# Shaping a minibinder against a bacterial ester cyclase

The target is a bacterial ester cyclase, shown here in whole or as one domain: MSAEANKAVVRRAYLDGMNNRDLSIIDEVFASGYVVYYPDMEPIHGRDAAKEAIAAFLDAFPDIVFKIEDQIAEGNKVVTRWTAIGTHSGDFRGFPKKGTVIPATGRKVNFRATDIYLIEDGQIQVEWNTLENMELMHQLGMVSQTQR

The starting design is a 76-residue minibinder: MFFFLEFFILLLLAAITQYFEKQPNLSEEAKKVKEEALSLARIVGNGKGKNFSSKYLIDKAEEIYDKYIKIKKRRQ

Modelled complex:
């Protein structure tokens, strides 16, 4: 597929899937064997596990909106910089294990990440994710310390 | 996909910390759990050069969550 077609696959995941709350898009644009890698952490395997996590995230942040800031594509790889803005107004269930409930905090978030996507046969096969952790910690109030 | 371990751990620790910040009279036990949550959050957010496994971070977060739940259940 062309670089523009590969960018469009990724845009569909964010705009149609996430922003429009249509999780059937995840089944269309992610490969069943999808895997995501993080720096310094073990990969997460499987489209079904990812879809479950996305659903839980959208329940926790019902007003979250993703904005694509930039996209670069070469060959079958797409780099996407994005921003997500929303409010933690719902409970987040099922992490770190089944039965865990992260209660709504009311905190507003505005966080960014850079992802590299590998596209084959019109589907996302692999993702490499890098989150800006310090920005998120400030927004969740985790940088405030007792010595302050 | 936008879900990553660090995000979930930070969100959990923020929720635990905020729960205790809203309580009027924290026991010494509750204060300690809150401090453990803040300490782990700093490790997750600042410890990119440290050799912590995903399992270690998840296990620590689960320990803190279990302590928080026990305290929360007693306070009803």

The binder's opening loop, M1 to F4, lies against a largely hydrophobic site that includes target M18, Y38, I54 and W82. Helix 1 follows, setting F7, F8 and L11 among target F57, F61, F92 and F95. Helix 2 touches target M142, and helix 3 meets the target loop around K97 and T100.

Every structure here is computed, and binding is inferred from those structures without any measurement. Each step modifies the parent, the best design so far.

## F2L, F3H and L11W

What happens when F2L and F3H alter the opening loop while L11W enlarges a helix 1 side chain?

Prediction: The modelled interaction gets far weaker, so the parent stays. Binder L2 loses target M18, and H3 loses A53, I54 and the backbone hydrogen bond to Y38. W11 hydrogen-bonds to target H88 but gives up I102. Lost hydrophobic packing may matter, though no replacement is isolated.

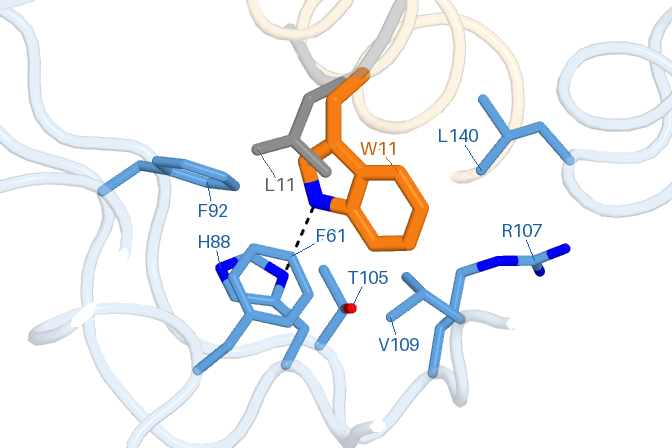
L11W near target F61, H88 and F92, with the old side chain gray, the new one orange and target residues blue. Dashes in these pictures mark polar contacts in a single prediction; a bond that most other predictions lack is treated as absent in the text.

## F2Y, L11R and Y68L

How does the binder fare with F2Y, L11R and, in helix 3, Y68L?

Prediction: It is much less likely to bind, by the model, and the set is dropped. The variant cannot be placed reliably on the target. Putting charged arginine where L11 meets target F61, F92 and L140 is a plausible cause, but unproven.

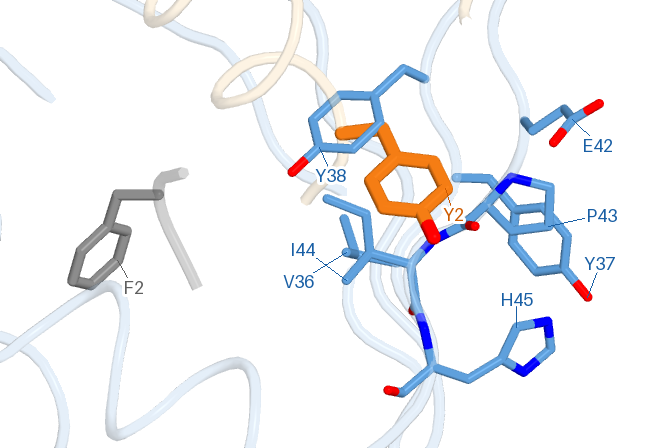
F2Y, with the variant laid onto the parent's pose, near target V36, Y38 and I44.

## E6F

What does an aromatic ring do early in helix 1, with E6F?

Prediction: Modelled binding is about the same, and E6 stays. Binder F6 trades a hydrogen bond to target N133 for packing against D40 and M41, while M1 and F2 shift contacts. That hydrogen bond appears replaceable.

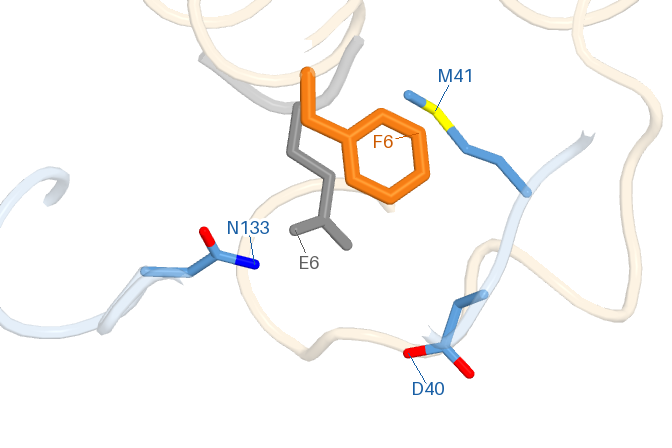
E6F beside target D40, M41 and N133.

## F3P

What follows from stiffening the opening loop with F3P?

Prediction: The modelled interaction is essentially unchanged, so the parent remains. Binder P3 keeps the backbone hydrogen bond to target Y38 and rests against F57 instead of A53 and I54. An aromatic ring seems optional here.

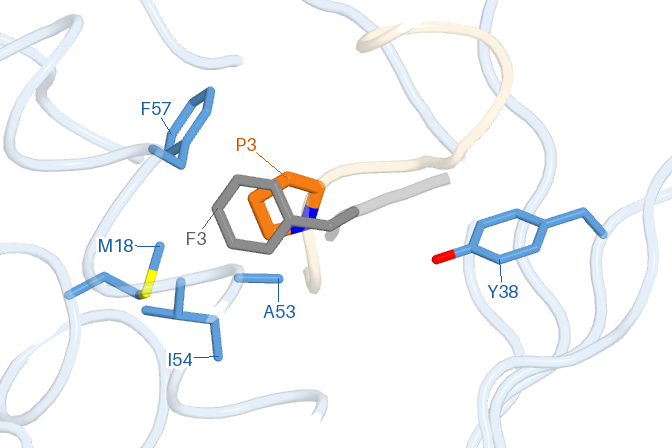
F3P among target Y38, A53, I54 and F57.

## Y65E

What if Y65E puts an acid in place of a helix 3 ring?

Prediction: This is predicted to impair binding and is discarded. Binder Y65 lies against target T100 and hydrogen-bonds to the V101 backbone, whereas E65 only grazes them. Glutamate probably lacks the reach and flat surface to do both jobs.

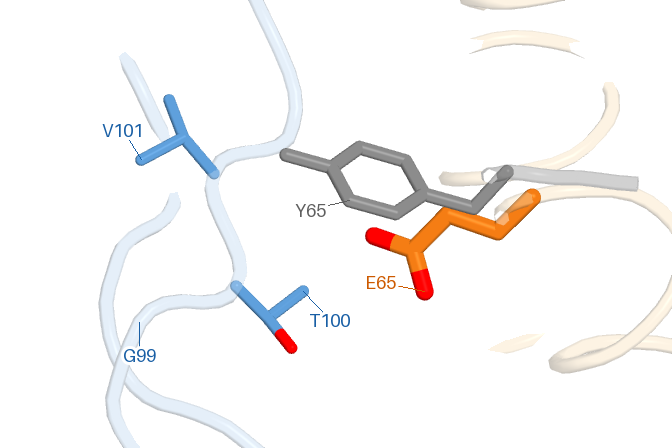
Y65E beside target G99, T100 and V101.

## F2K, F7Y and L11W

How do F2K, F7Y and L11W act together?

Prediction: Predicted binding is far weaker, and none is kept. No dependable binding arrangement emerges. In the parent, all these positions meet hydrophobic target residues, such as W82, F111 and F61, so added charge, polarity or bulk could each be responsible.

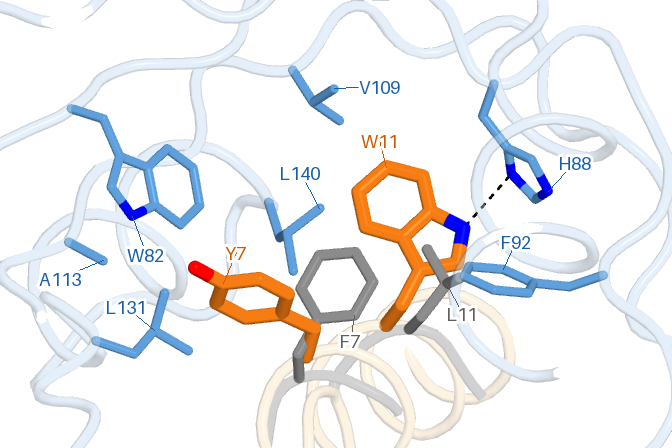
L11W and F7Y with target W82, H88, F92 and L140.

## F2T, V44T and E62A

What comes of F2T, with V44T in helix 2 and E62A in helix 3?

Prediction: Modelled binding holds about level, and the parent stands. Binder T2 leaves target M18, F66 and W82 and hydrogen-bonds to Y34 and E127, perhaps compensating. T44 still only brushes target N133, while A62 keeps P96 but loses K97.

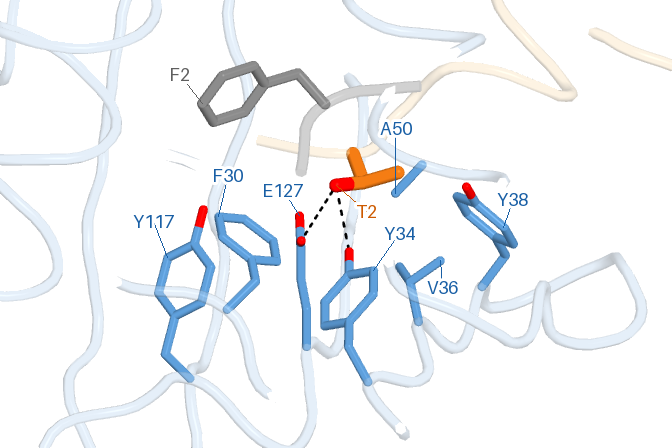
F2T near target Y34, V36 and E127.

## L12I

Does side-chain branching matter in helix 1, with L12I?

Prediction: There is little change in predicted binding, so L12 remains. Binder I12 keeps target I102 and adds F95 and P96, but neighboring L11 loses target I102 and L140. The gains and losses may cancel.

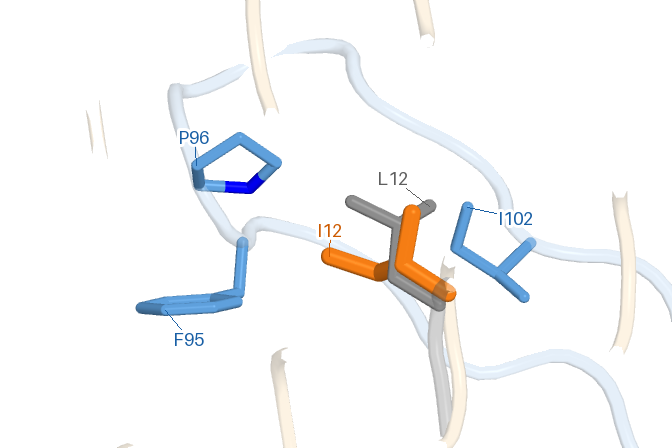
L12I beside target F95, P96 and I102.

## F4G

What happens when F4G removes the side chain just before helix 1?

Prediction: This is predicted to improve binding, and the variant becomes the parent. Binder F4 presses against target Y38 and L131, whereas G4 only skims Y38 and M41. Binder L12 also gains target P96. Less crowding or a freer backbone may let the helix settle better.

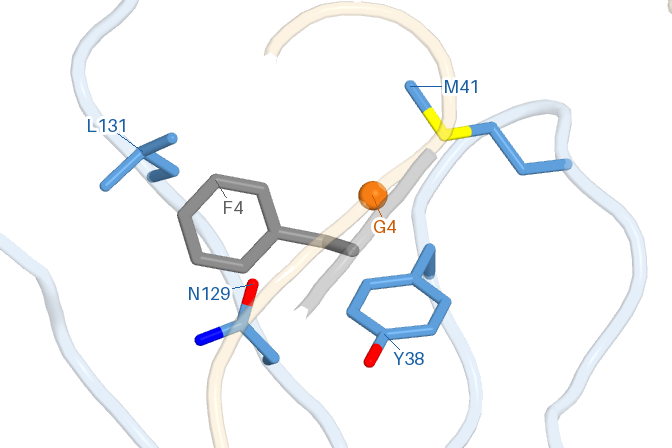
F4G near target Y38, M41 and L131.

## F2K, E6D and E62K

What is the effect of adding lysines through F2K and E62K while E6D shortens an acid?

Prediction: The modelled interaction gets weaker, and the F4G parent stays. Binder K2 finds no lasting partner, D6 loses the hydrogen bond to target N133, and K62 loses one to T100. Lysine may also be repelled by target K97, but the effects cannot be separated.

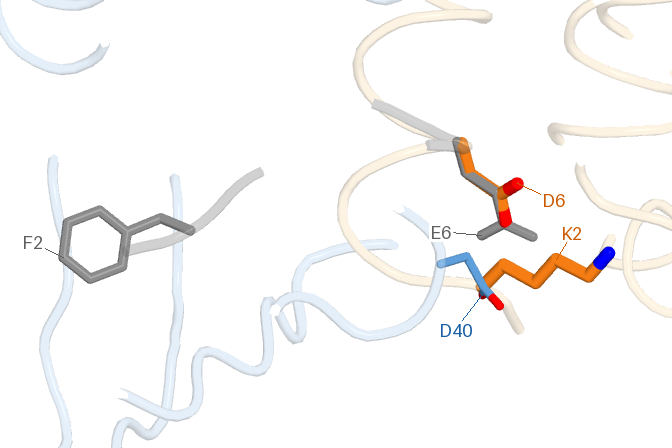
F2K and E6D near target D40, with the old binder laid onto the new pose.

## I58R

What does I58R do on helix 3?

Prediction: It is predicted to weaken binding and is set aside. Binder I58 has no regular target contact, and R58 merely brushes target F95 and P96. Binder F8, L12 and A15 lose contacts along the target loop from P96 to P103, suggesting that arginine disturbs the fit there.

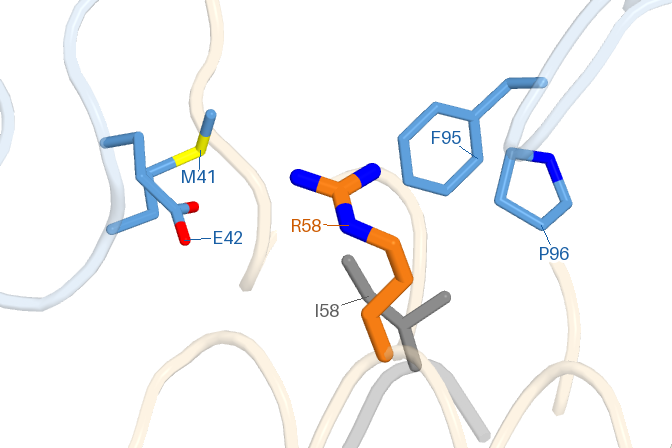
I58R near target M41, E42, F95 and P96.

## F8L, R42N and I58R

What if I58R comes with F8L in helix 1 and R42N in helix 2?

Prediction: The design is more likely to bind, by the model, and all three replacements enter the parent. Binder R58 now forms a salt bridge with target E42. L8 keeps target F92 and F95 but releases P96, while binder N42, like the arginine before it, hardly reaches target M137. Since I58R alone impairs predicted binding, context evidently matters, but neither companion can be credited individually.

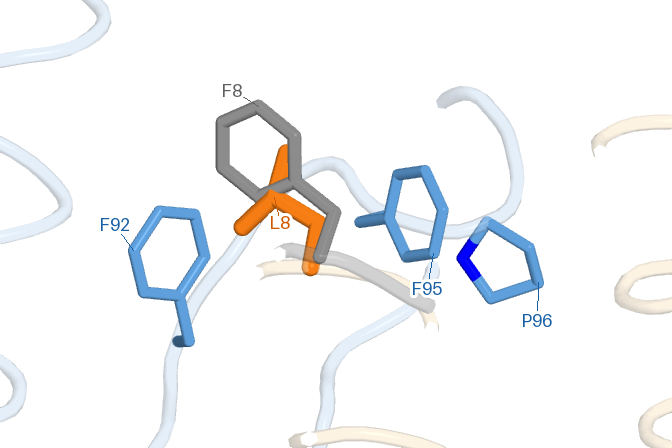
F8L beside target F92, F95 and P96.

## N25S

What does N25S change in the loop after helix 1?

Prediction: Modelled binding is much the same, and N25 stays. Neither side chain keeps contact with the target, which probably explains the indifference.

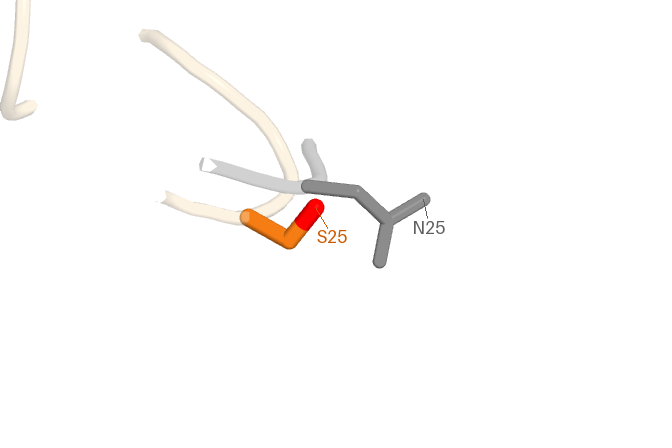
N25S, with no target residue close enough to be drawn.

## F3P, E6F and Y68W

How does the parent respond to F3P, E6F and Y68W together?

Prediction: The modelled interaction stays about as strong, so the set is not adopted. Binder P3 meets target F57, F111 and L131, F6 engages D40, and W68 rests on P103. These gains may be offset by lost hydrogen bonds to target Y34, Y38 and N133.

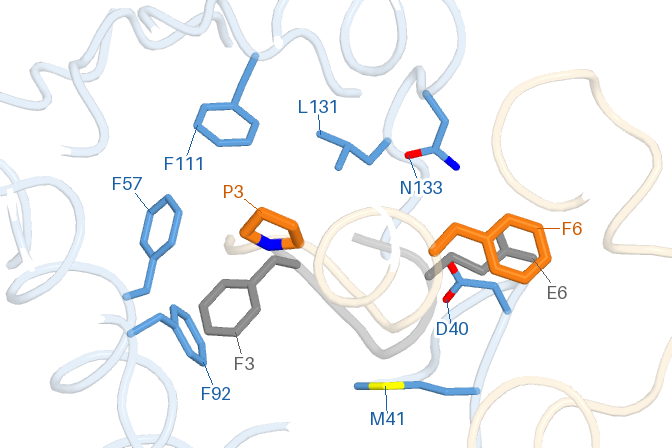
F3P and E6F with target D40, F57, F111 and L131.

## F3P in the new parent

What does F3P do alone in this background?

Prediction: Modelled binding again changes little, and F3 remains. Binder P3 retains target F57 but loses A53, F92 and the hydrogen bond to Y38. Binder M1 moves toward target Y14, M18 and F30, suggesting the opening loop has alternative ways to sit.

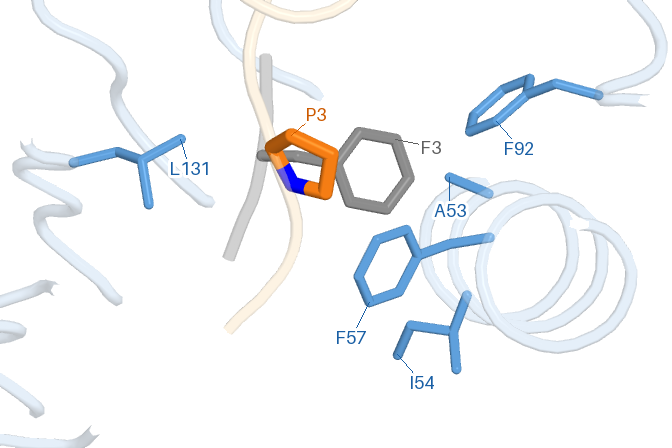
F3P near target A53, F57 and F92.

## E6D, L11F and E62Q

What results from combining E6D, L11F and E62Q?

Prediction: Predicted binding is weaker, and the parent is retained. Binder D6 keeps its hydrogen bond to target N133, and F11 adds V109, F111 and L136 while losing I102. Neutral Q62 gives up the salt bridge to target K97. That loss or crowding by the ring may contribute, though the contacts do not settle it.

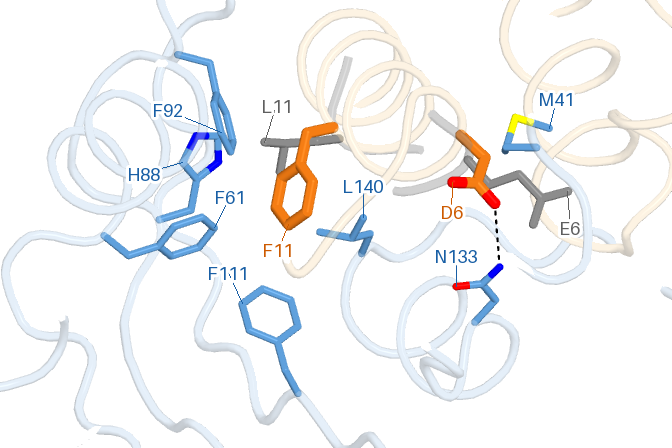
L11F and E6D with target F61, F92, F111 and N133.

## F3P, L13A and N25S

What if F3P and N25S accompany L13A in helix 1?

Prediction: There is no clear shift in predicted binding, and the parent stays. Binder P3 again holds only target F57, and S25 remains clear of the target. A13 sits against target M142, which the leucine only brushes, without evident benefit.

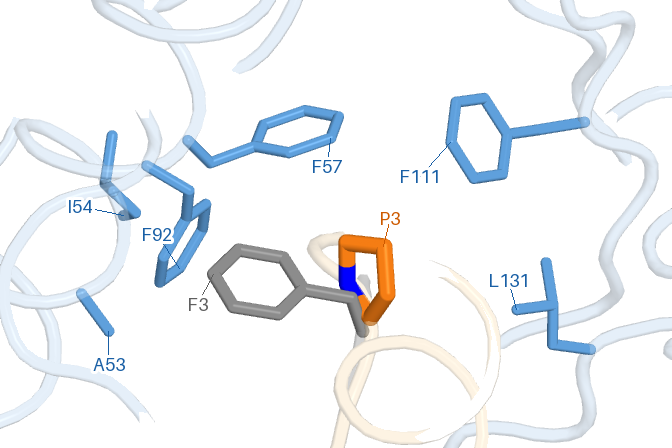
F3P among target A53, F57 and F92.

## What this target wants from a binder

The best design carries F4G, F8L, R42N and I58R, and its predicted binding is far stronger than the starting design's: MFFGLEFLILLLLAAITQYFEKQPNLSEEAKKVKEEALSLANIVGNGKGKNFSSKYLRDKAEEIYDKYIKIKKRRQ

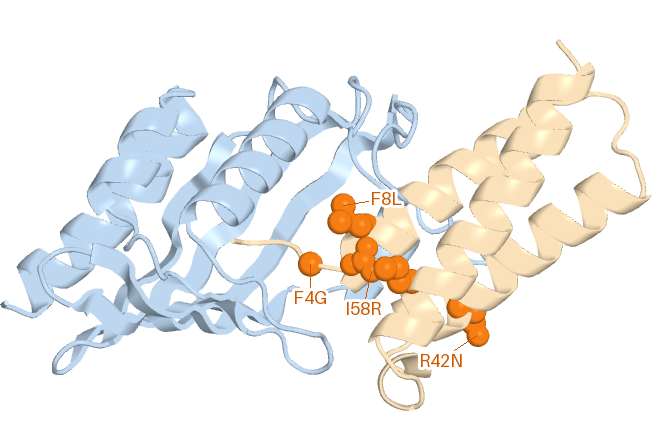
The whole final complex, with the target pale blue, the binder pale orange and side chains that differ from the start as orange spheres.

The predictions favor a hydrophobic helix 1, with binder F7, L8, L11 and L12 against target F57, F61, F92, F95 and I102. Leucine looks safest at position 11: every variant with arginine or an aromatic there has weaker predicted binding, though always alongside other replacements.

In the opening loop, they favor glycine over phenylalanine at position 4. Binder F2 fits against target M18, F66 and W82, although threonine is tolerated in one combination, and position 3 accepts proline.

On helix 3, they favor Y65 against target T100, and R58 paired with target E42 when F8L and R42N are also present. Binder E62 pairs with target K97, though alanine is tolerated there in an earlier combination.

They argue against Y65E, I58R alone and combinations placing lysine at position 2. Extra contacts by themselves are a poor guide to predicted binding.